Side-chain requirements of a minibinder directed at a C2 domain-containing protein

The target, a C2 domain-containing protein from Euteleostomi, has the sequence: MAAASVSRPGGAQTTEKSQLILKVVSAKPQSPKLPNRPSRLSSFVEVTADGLSSETKKTGKRSGHLELQWNEDLTLNVTPQSRLDLKLWSCHTLRKELLGSATIDLLDTLRTHHGKMENVQLSLVLQTENKGSVVVGGELNVCLDGMAVDLGTLPNGSAAADSESRLLPHTRTHSQC

The starting design, a minibinder of 63 residues, has the sequence: SEENLEPDDRYLLRILREKVKNPRFVERIRREGEDYPLPYFSVETGEIRTAYFSPEFILSLAQ

A model of the two together, with the target as the first chain:
């Protein structure tokens, strides 16, 4: 092979993760597991990327009666195909209990927003289990920022213009949502 | 420190105090370092719920 350039067998060029800023804005729990009229909730949100315990981040605890507000940024190392699992926890004196969970598929979100995560606001439906059935447990509001990709270079889905596979680099210089 | 815990908390604490008497259970908690899920019937709500306990709390009961 008479190539004038360095070629690599993949790996180092194709799998670099980038930072995504996920702002956890607020939640309105509506879980059937809550008491009829809870006086106050002390809660936090836990986010895991790709099922990796090493990429799990948590907000601080906040208290509220109908709505919980965090407005906290969590920084996650992800790829455009990453899946985020979000859990809303209720804190009690001796224990915590899961109020609900949601998932974000970054690829679907990127496709909906033309390959750019720039102050993308999402209202997620929290799901919980009640007596073996999945039910709605409220909403969780987040904002995604700091990621961009050329959709034509992603695997799976419509075969848009095929260009070099690369993730547009974003260095977080400020947190705005 | 009062022992005027709510009924569910009192029940759950009693269960945990029995579990920490087993050295193998304590070793598992220390080794895994993960929150421990404990399903229980809640008399306060009348439903099955799952309480999660931190390793630090469980180990504090082991004396």
């Amino acid at each position: 092979m008479a190539a004038a350039s360095v070629s690599r067998p993949g790996g180092a060029q194709t799998t670099e993760k980038s930072q995504l800023i996920l702002k956890v804005v607020s939640a309105k729990p509506q879980s059937p597991k809550l008491p009829n009229r809870p006086s106050r909730l002390s809660s936090f949100v836990e986010v895991t990327a790709d099922g990796l315990s090493s990429e799990t981040k948590k907000t601080g605890k906040r208290s509220g009666h109908l709505e919980l507000q965090w407005n906290e940024d969590l920084t996650l190392n992800v790829t455009p195909q990453s899946r985020l699992d979000l859990k809303l926890w209720s804190c009690h004196t001796l224990r915590k209990e899961l109020l609900g969970s949601a998932t974000i598929d970054l690829l679907d979100t990127l496709r909906t927003h033309h390959g750019k995560m720039e102050n993308v606001q999402l209202s997620l439906v929290l799901q919980t289990e009640n007596k073996g059935s999945v039910v709605v447990g409220g909403e969780l509001n987040v904002c995604l920022d700091g990621m961009a990709v050329d959709l034509g270079t992603l695997p799976n889905g419509s075969a848009a213009a095929d260009s070099e596979s690369r993730l547009l680099p974003h260095t977080r210089t400020h947190s705005q949502c | 420190s009062e022992e005027n815990l709510e009924p569910d908390d009192r029940y759950l604490l009693r269960i945990l105090r029995e579990k920490v008497k087993n050295p193998r259970f304590v070793e598992r908690i220390r080794r895994e370092g993960e929150d421990y899920p404990l399903p229980y019937f809640s008399v306060e709500t009348g439903e099955i719920r799952t309480a999660y306990f931190s390793p630090e709390f469980i180990l504090s009961l082991a004396q």

The site centres on a target loop, H92 to R95, and the strand residues around it, W89, K96, E97 and L98. Another loop contributes K33, L34 and R37. The surface is largely basic, but it also offers the hydrophobic side chains of L94 and W89 and the carboxylate of E97.

In the starting design, binder residues L5, F53 and F57 pack against target L94, while L12, A51 and F53 lie against target R95. Binder Y52 rests on target W89 and K96 and shares a backbone hydrogen bond with K96. Three salt bridges join binder D9, D35 and R49 to target R95, K96 and E97, respectively, and binder Y40 also hydrogen-bonds to E97.

All structures and effects described here are computed, not measured. Each variant is built from and compared with the best design so far, called the reference, which is initially the starting design.

The first variant combines two mutations in the binder's second strand, A to L at position 51 and F to Y at position 53. A51 packs against target R95, and F53 against both L94 and R95. Introducing the pair brings a large decline in predicted binding, and the variant has no reliable placement on the target. Leucine may be too bulky, or the tyrosine hydroxyl may be unwelcome in a hydrophobic contact, but the two effects cannot be separated.

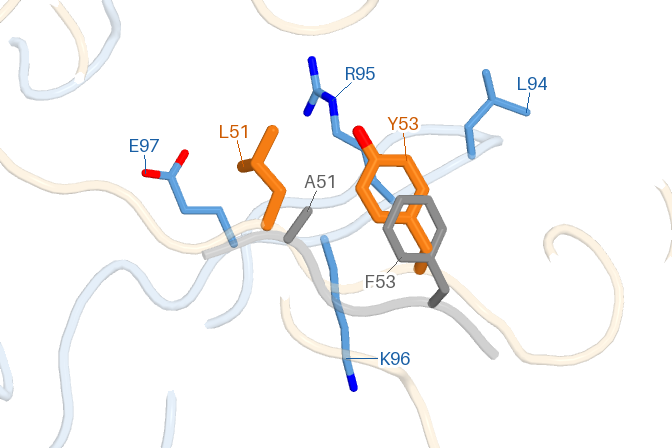
A to L at position 51 and F to Y at position 53 beside target L94, R95, K96 and E97, with old side chains in gray, new ones in orange and target residues in blue. Dashes in these pictures mark polar contacts in a single prediction; the text goes by what most predictions agree on, which may be fewer bonds.

The next mutation is V to P at position 43, a binder loop residue with no stable target contact. The predicted change in binding is essentially nil. Proline makes no stable contact either, although binder L13 now packs against target L94. The loop appears to accept a more rigid residue, and the reference is unchanged.

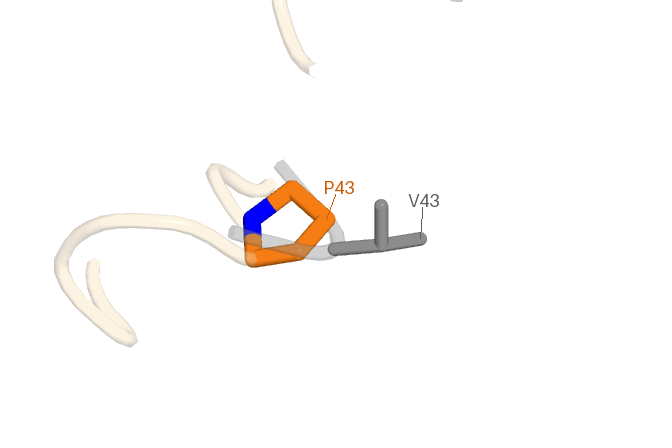
V to P at position 43, with no target residue near enough to be drawn.

In the second strand, E to M at position 47 replaces a glutamate that only grazes target N130. Under this mutation, predicted binding is about the same. Methionine brushes target P32 and N130, and such peripheral contacts probably matter little whether the side chain is charged or hydrophobic. Glutamate stays.

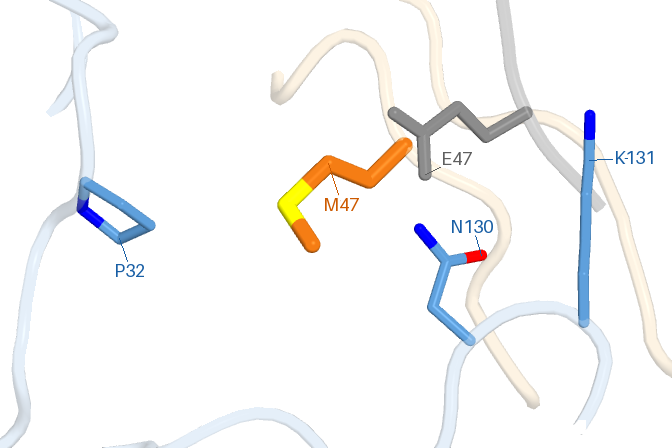
E to M at position 47, near target P32, N130 and K131.

The neighbouring mutation, I to E at position 48, replaces a residue with no persistent target contact. Set against the reference, this variant is predicted to bind more tightly, and it becomes the new reference. The glutamate also lacks a persistent contact, so direct interactions do not explain the gain. One possibility is a longer-range attraction between its negative charge and the basic surface, which includes target K131 nearby.

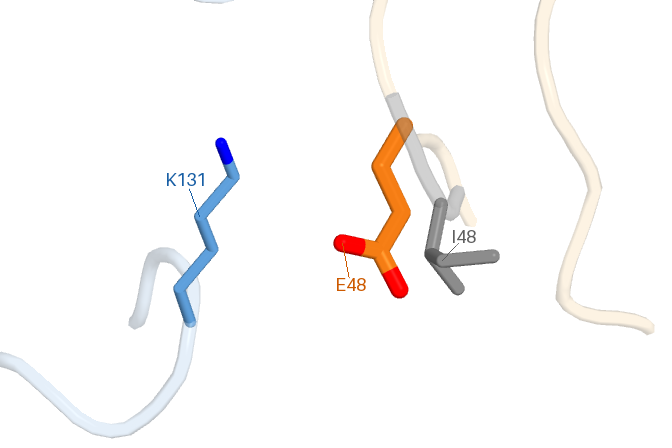
I to E at position 48, near target K131.

Y to H at position 40, in the binder's first strand, alters the side chain that hydrogen-bonds to target E97. Introduced into the binder, it severely compromises predicted affinity, and no credible bound arrangement emerges. Histidine can form hydrogen bonds, but it is shorter than tyrosine and may fail to reach the carboxylate or to fill the same space in the binder.

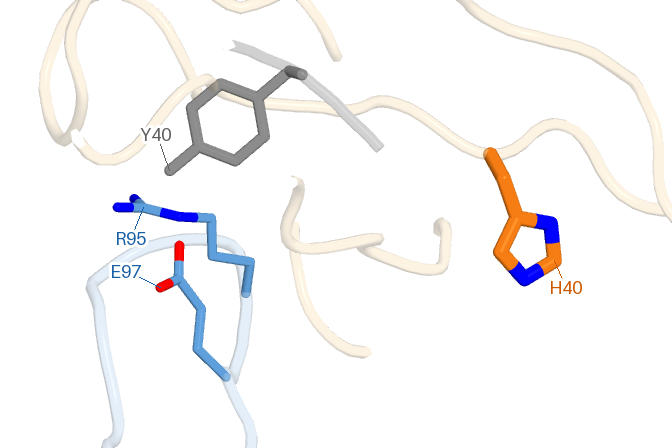
Y to H at position 40, superimposed on the reference pose, with target R95 and E97.

Y to Q at position 52 changes the residue that packs on target W89 and K96 and pairs with the K96 backbone. The result is a decline in predicted binding. Glutamine keeps both packing partners and the backbone hydrogen bond, and binder Y40 gains packing against target E97. The difference presumably lies in the quality of the packing, since a flexible amide offers less flat surface to a tryptophan and a lysine chain than an aromatic ring does.

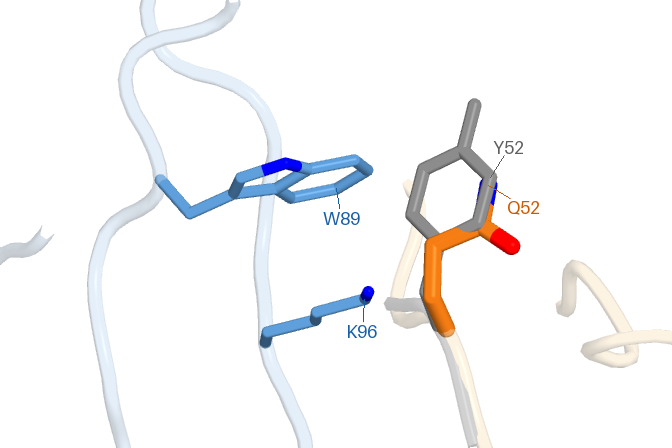
Y to Q at position 52, against target W89 and K96.

R to K at position 49 conserves the charge of the binder residue that forms a salt bridge with target E97. The computed change in binding is a decrease. Lysine retains the bridge, but its positive charge now lies close to target R95. That repulsion, perhaps with the loss of arginine's broader hydrogen-bonding group, is a plausible cause.

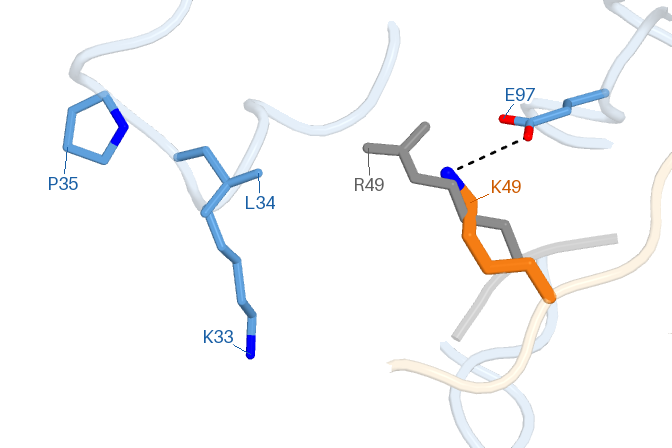
R to K at position 49, with target K33, L34, P35 and E97.

E to P at position 48 replaces the acquired glutamate, which has no stable target contact in the reference. With proline there, modelled binding is worse. The new residue just reaches target K131. It removes the negative charge and also suits a strand poorly, because its ring restricts the backbone and leaves no amide hydrogen. Either could contribute.

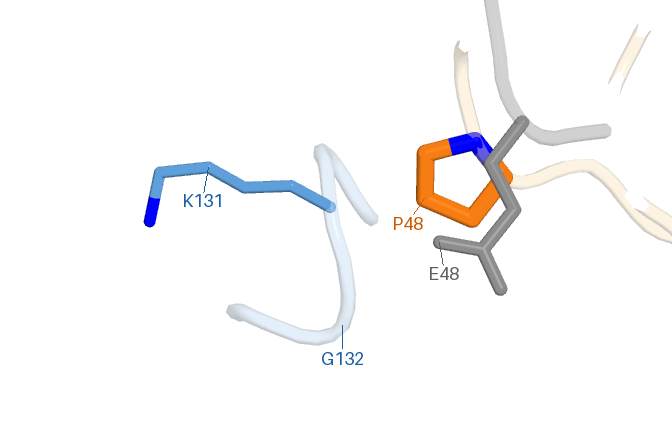
E to P at position 48, near target K131 and G132.

Y to R at position 40 again replaces the hydrogen-bond partner of target E97. Relative to the reference, the variant is predicted to bind far more weakly, and its position on the target is uncertain. Arginine could in principle pair with E97, but it would add positive charge near target R95. Together with the histidine result, this suggests that the position needs the particular shape and hydroxyl placement of tyrosine, beyond a simple hydrogen-bond donor.

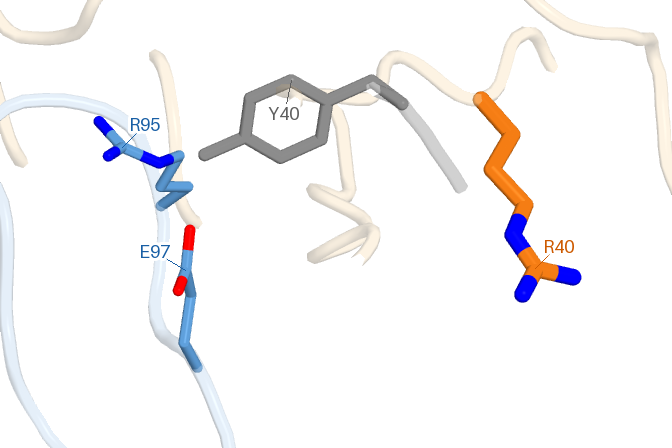
Y to R at position 40, superimposed on the reference pose, with target R95 and E97.

The following variant reverses two binder charges, with D to R at position 9 and E to K at position 48. D9, in the first helix, forms a salt bridge with target R95, whereas E48 has no stable partner. Together the mutations sharply reduce predicted affinity, leaving no well-defined complex. Two added positive charges facing a basic surface are a likely reason, although the share of each is unknown.

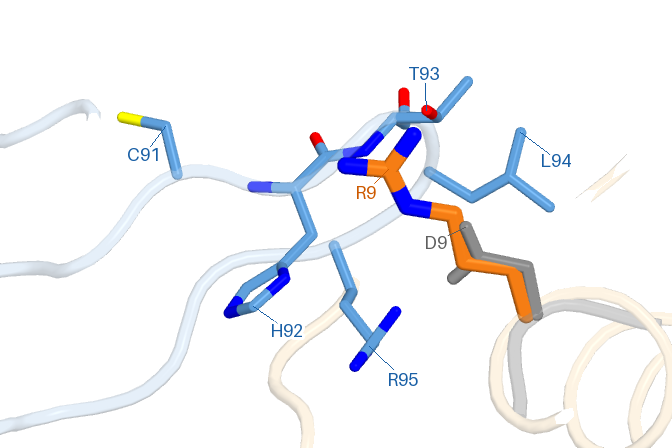
D to R at position 9, superimposed on the reference pose, with target C91, H92, T93, L94 and R95.

E to M at position 48 substitutes an uncharged side chain of similar length for the same non-contacting glutamate. Introducing it lowers predicted binding. Methionine makes no lasting target contact either. Isoleucine, proline and methionine all fare worse than glutamate here, which supports a role for the charge, although no salt bridge demonstrates it.

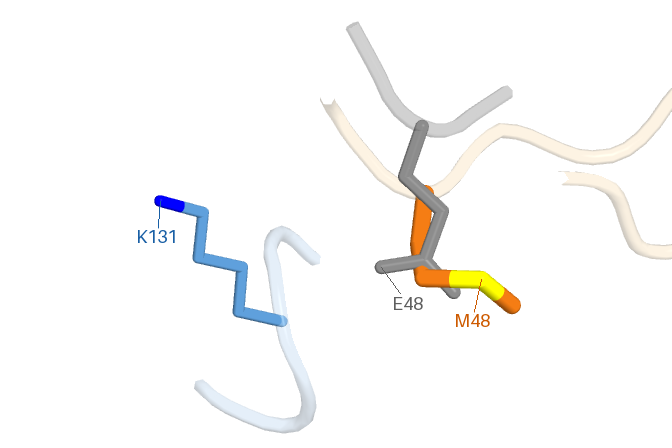
E to M at position 48, near target K131.

D to G at position 8 removes a side chain in the first helix that lightly touches target R95. The predicted effect on binding is a decrease. Glycine has no steady contact with the target. The loss may reflect one fewer negative charge near R95, the tendency of glycine to loosen a helix, or both.

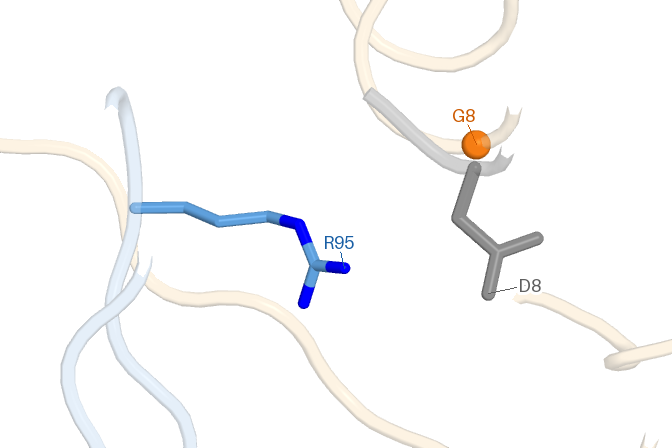
D to G at position 8, near target R95.

P to T at position 39 affects a first-strand residue with no regular target contact. Under this mutation, predicted binding is much worse, and the binder cannot be placed with confidence. No lost target contact accounts for this. The proline may instead shape the backbone that presents the adjacent Y40 to target E97.

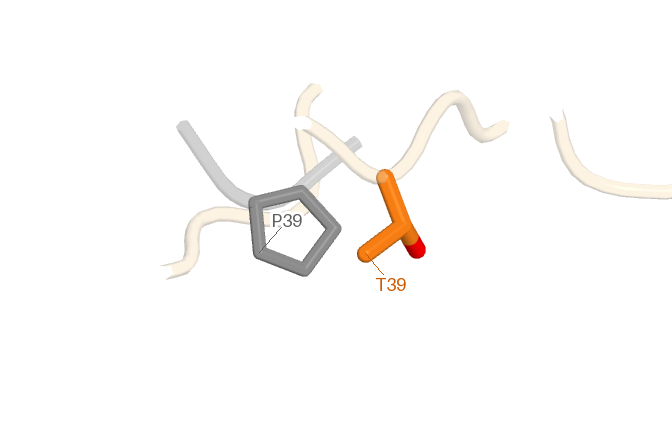
P to T at position 39, superimposed on the reference pose, with no target residue near enough to be drawn.

A to G at position 51 removes the methyl group that packs against target R95. Compared with the reference, the variant is predicted to bind more tightly, and it is carried forward. Glycine makes light contact with target R95, K96 and E97. The absence of a side chain may let the binder strand settle more closely along this stretch. That reading is compatible with the earlier leucine variant, though F53 was also changed there.

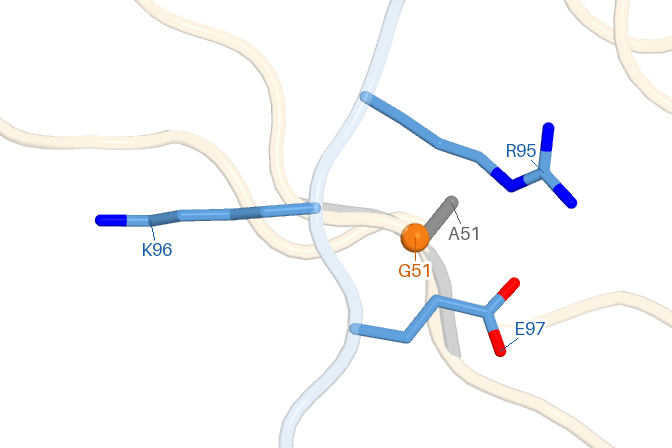
A to G at position 51, beside target R95, K96 and E97.

D to W at position 9 replaces an aspartate that, in the current reference, packs on target L94 as well as bridging to R95. In the binder, this mutation greatly compromises predicted affinity, and no dependable pose is found. Tryptophan cannot form the salt bridge and is probably too large for the space beside the target loop. Unlike the earlier double mutation, this variant isolates the importance of position 9.

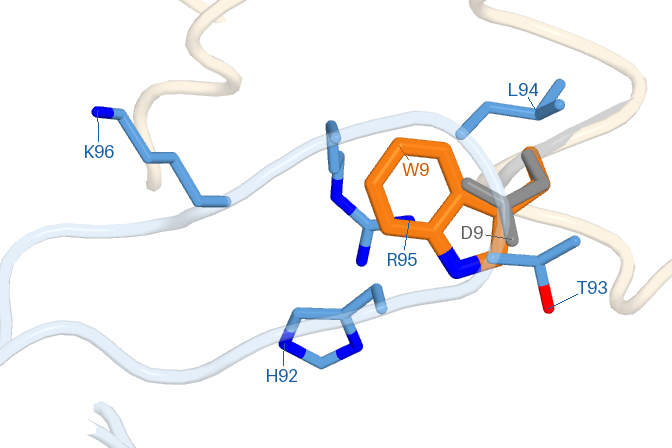
D to W at position 9, superimposed on the reference pose, with target H92, T93, L94, R95 and K96.

Another variant pairs K to M at position 19, in the first helix, with V to P at position 43. Neither original residue has a steady target contact. Introducing both improves predicted binding, and the pair enters the reference. The new residues also make no steady contact, but binder E6 gains packing on target H92, and binder D9 gains hydrogen bonds to the backbone of target L94 and R95. The effect therefore appears indirect, perhaps through a shift in the first helix. The proline alone was neutral in an earlier background, but M19 is not tested alone, so the gain belongs to the pair.

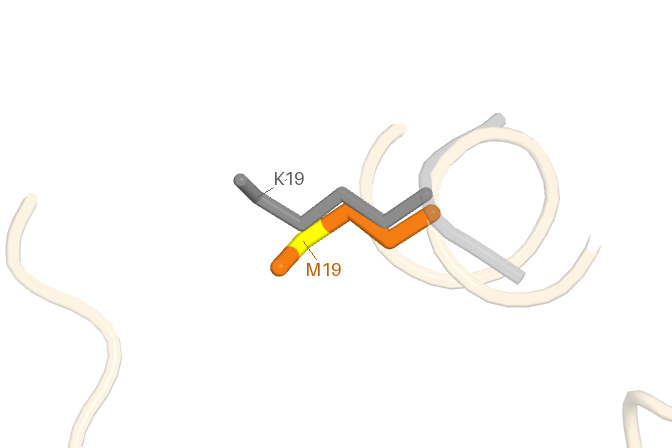
K to M at position 19, with no target residue near enough to be drawn.

E to M at position 6 is next combined with L to M at position 12. In the reference, binder E6 hydrogen-bonds to and packs on target H92 and forms a salt bridge with R95, while binder L12 only skims R95. The predicted change in binding is a large decrease. M12 packs against R95, but M6 has no stable contact. Binder L5 also loses its packing on target T93, and D9 loses its hydrogen bonds to the backbone of T93 and L94. Removal of the glutamate plausibly loosens this whole region, although a contribution from M12 cannot be excluded.

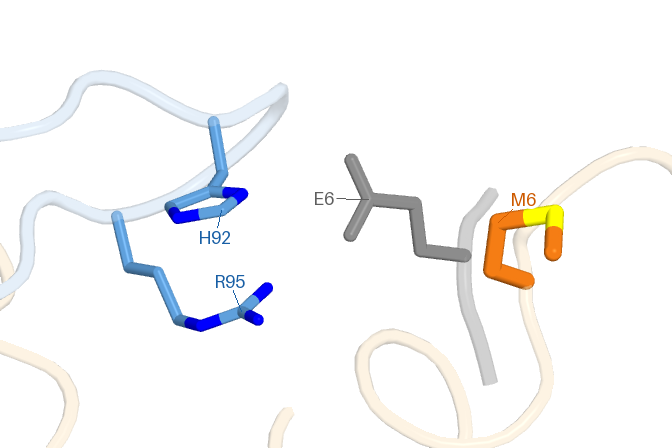
E to M at position 6, near target H92 and R95.

R to A at position 28 shortens a second-helix residue with no sustained target contact. Under this mutation, predicted binding is essentially unaffected. Alanine likewise makes no contact. Elsewhere, binder D8 gains a salt bridge with target R95 and binder D35 loses packing on target K96, changes that may offset each other. The mutation is not retained.

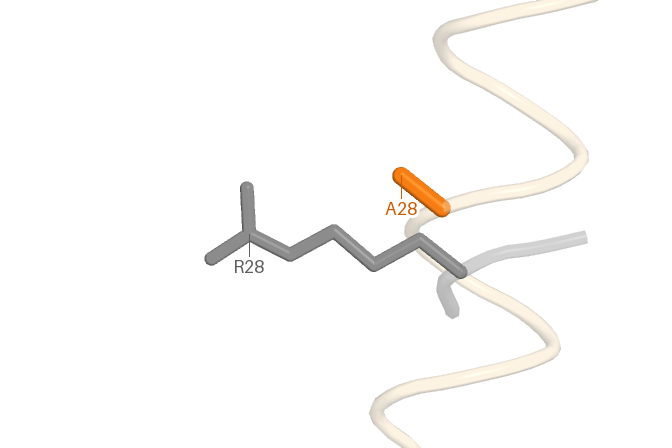
R to A at position 28, with no target residue near enough to be drawn.

The best design overall carries four mutations: K to M at position 19, V to P at position 43, I to E at position 48 and A to G at position 51. Its interface is modelled with confidence, and its predicted binding is far better than that of the starting design.

Its sequence is: SEENLEPDDRYLLRILREMVKNPRFVERIRREGEDYPLPYFSPETGEERTGYFSPEFILSLAQ

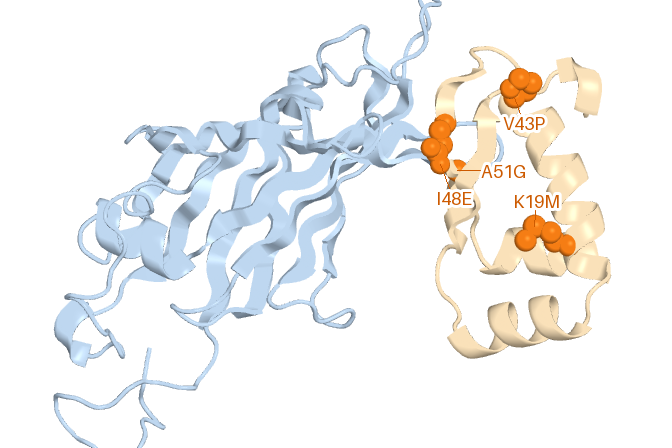
The final complex, with the target in pale blue, the binder in pale orange and the side chains that differ from the start as orange spheres.

The predictions favor a binder that meets the target's H92 to R95 loop with acidic side chains. Aspartate at binder position 9 bridges to R95 and hydrogen-bonds to the backbone of T93, L94 and R95, while glutamate at position 6 engages H92 and R95. Aspartate is preferred to glycine at position 8, despite lying near target E97 in the final model. Glutamate is favored at position 48, where its backbone finally hydrogen-bonds to target K33. Binder D35 and E44 pair with target K96 and R37, and binder L5, L13, F53 and F57 cover target L94, although none of these is tested individually.

Along the target strand, the predictions favor tyrosine at binder position 40 and arginine at position 49 facing E97, tyrosine at position 52 against W89 and K96, and glycine at position 51. Proline at position 39 is worth keeping, as is the M19 and P43 pair, while positions 28 and 47 tolerate the changes tried. The changes to avoid are loss of the favored acidic groups, new positive charge near target R95, bulk at position 9 and possibly 51, and replacement of the tyrosines at 40 and 52 with residues that preserve only their ability to form hydrogen bonds.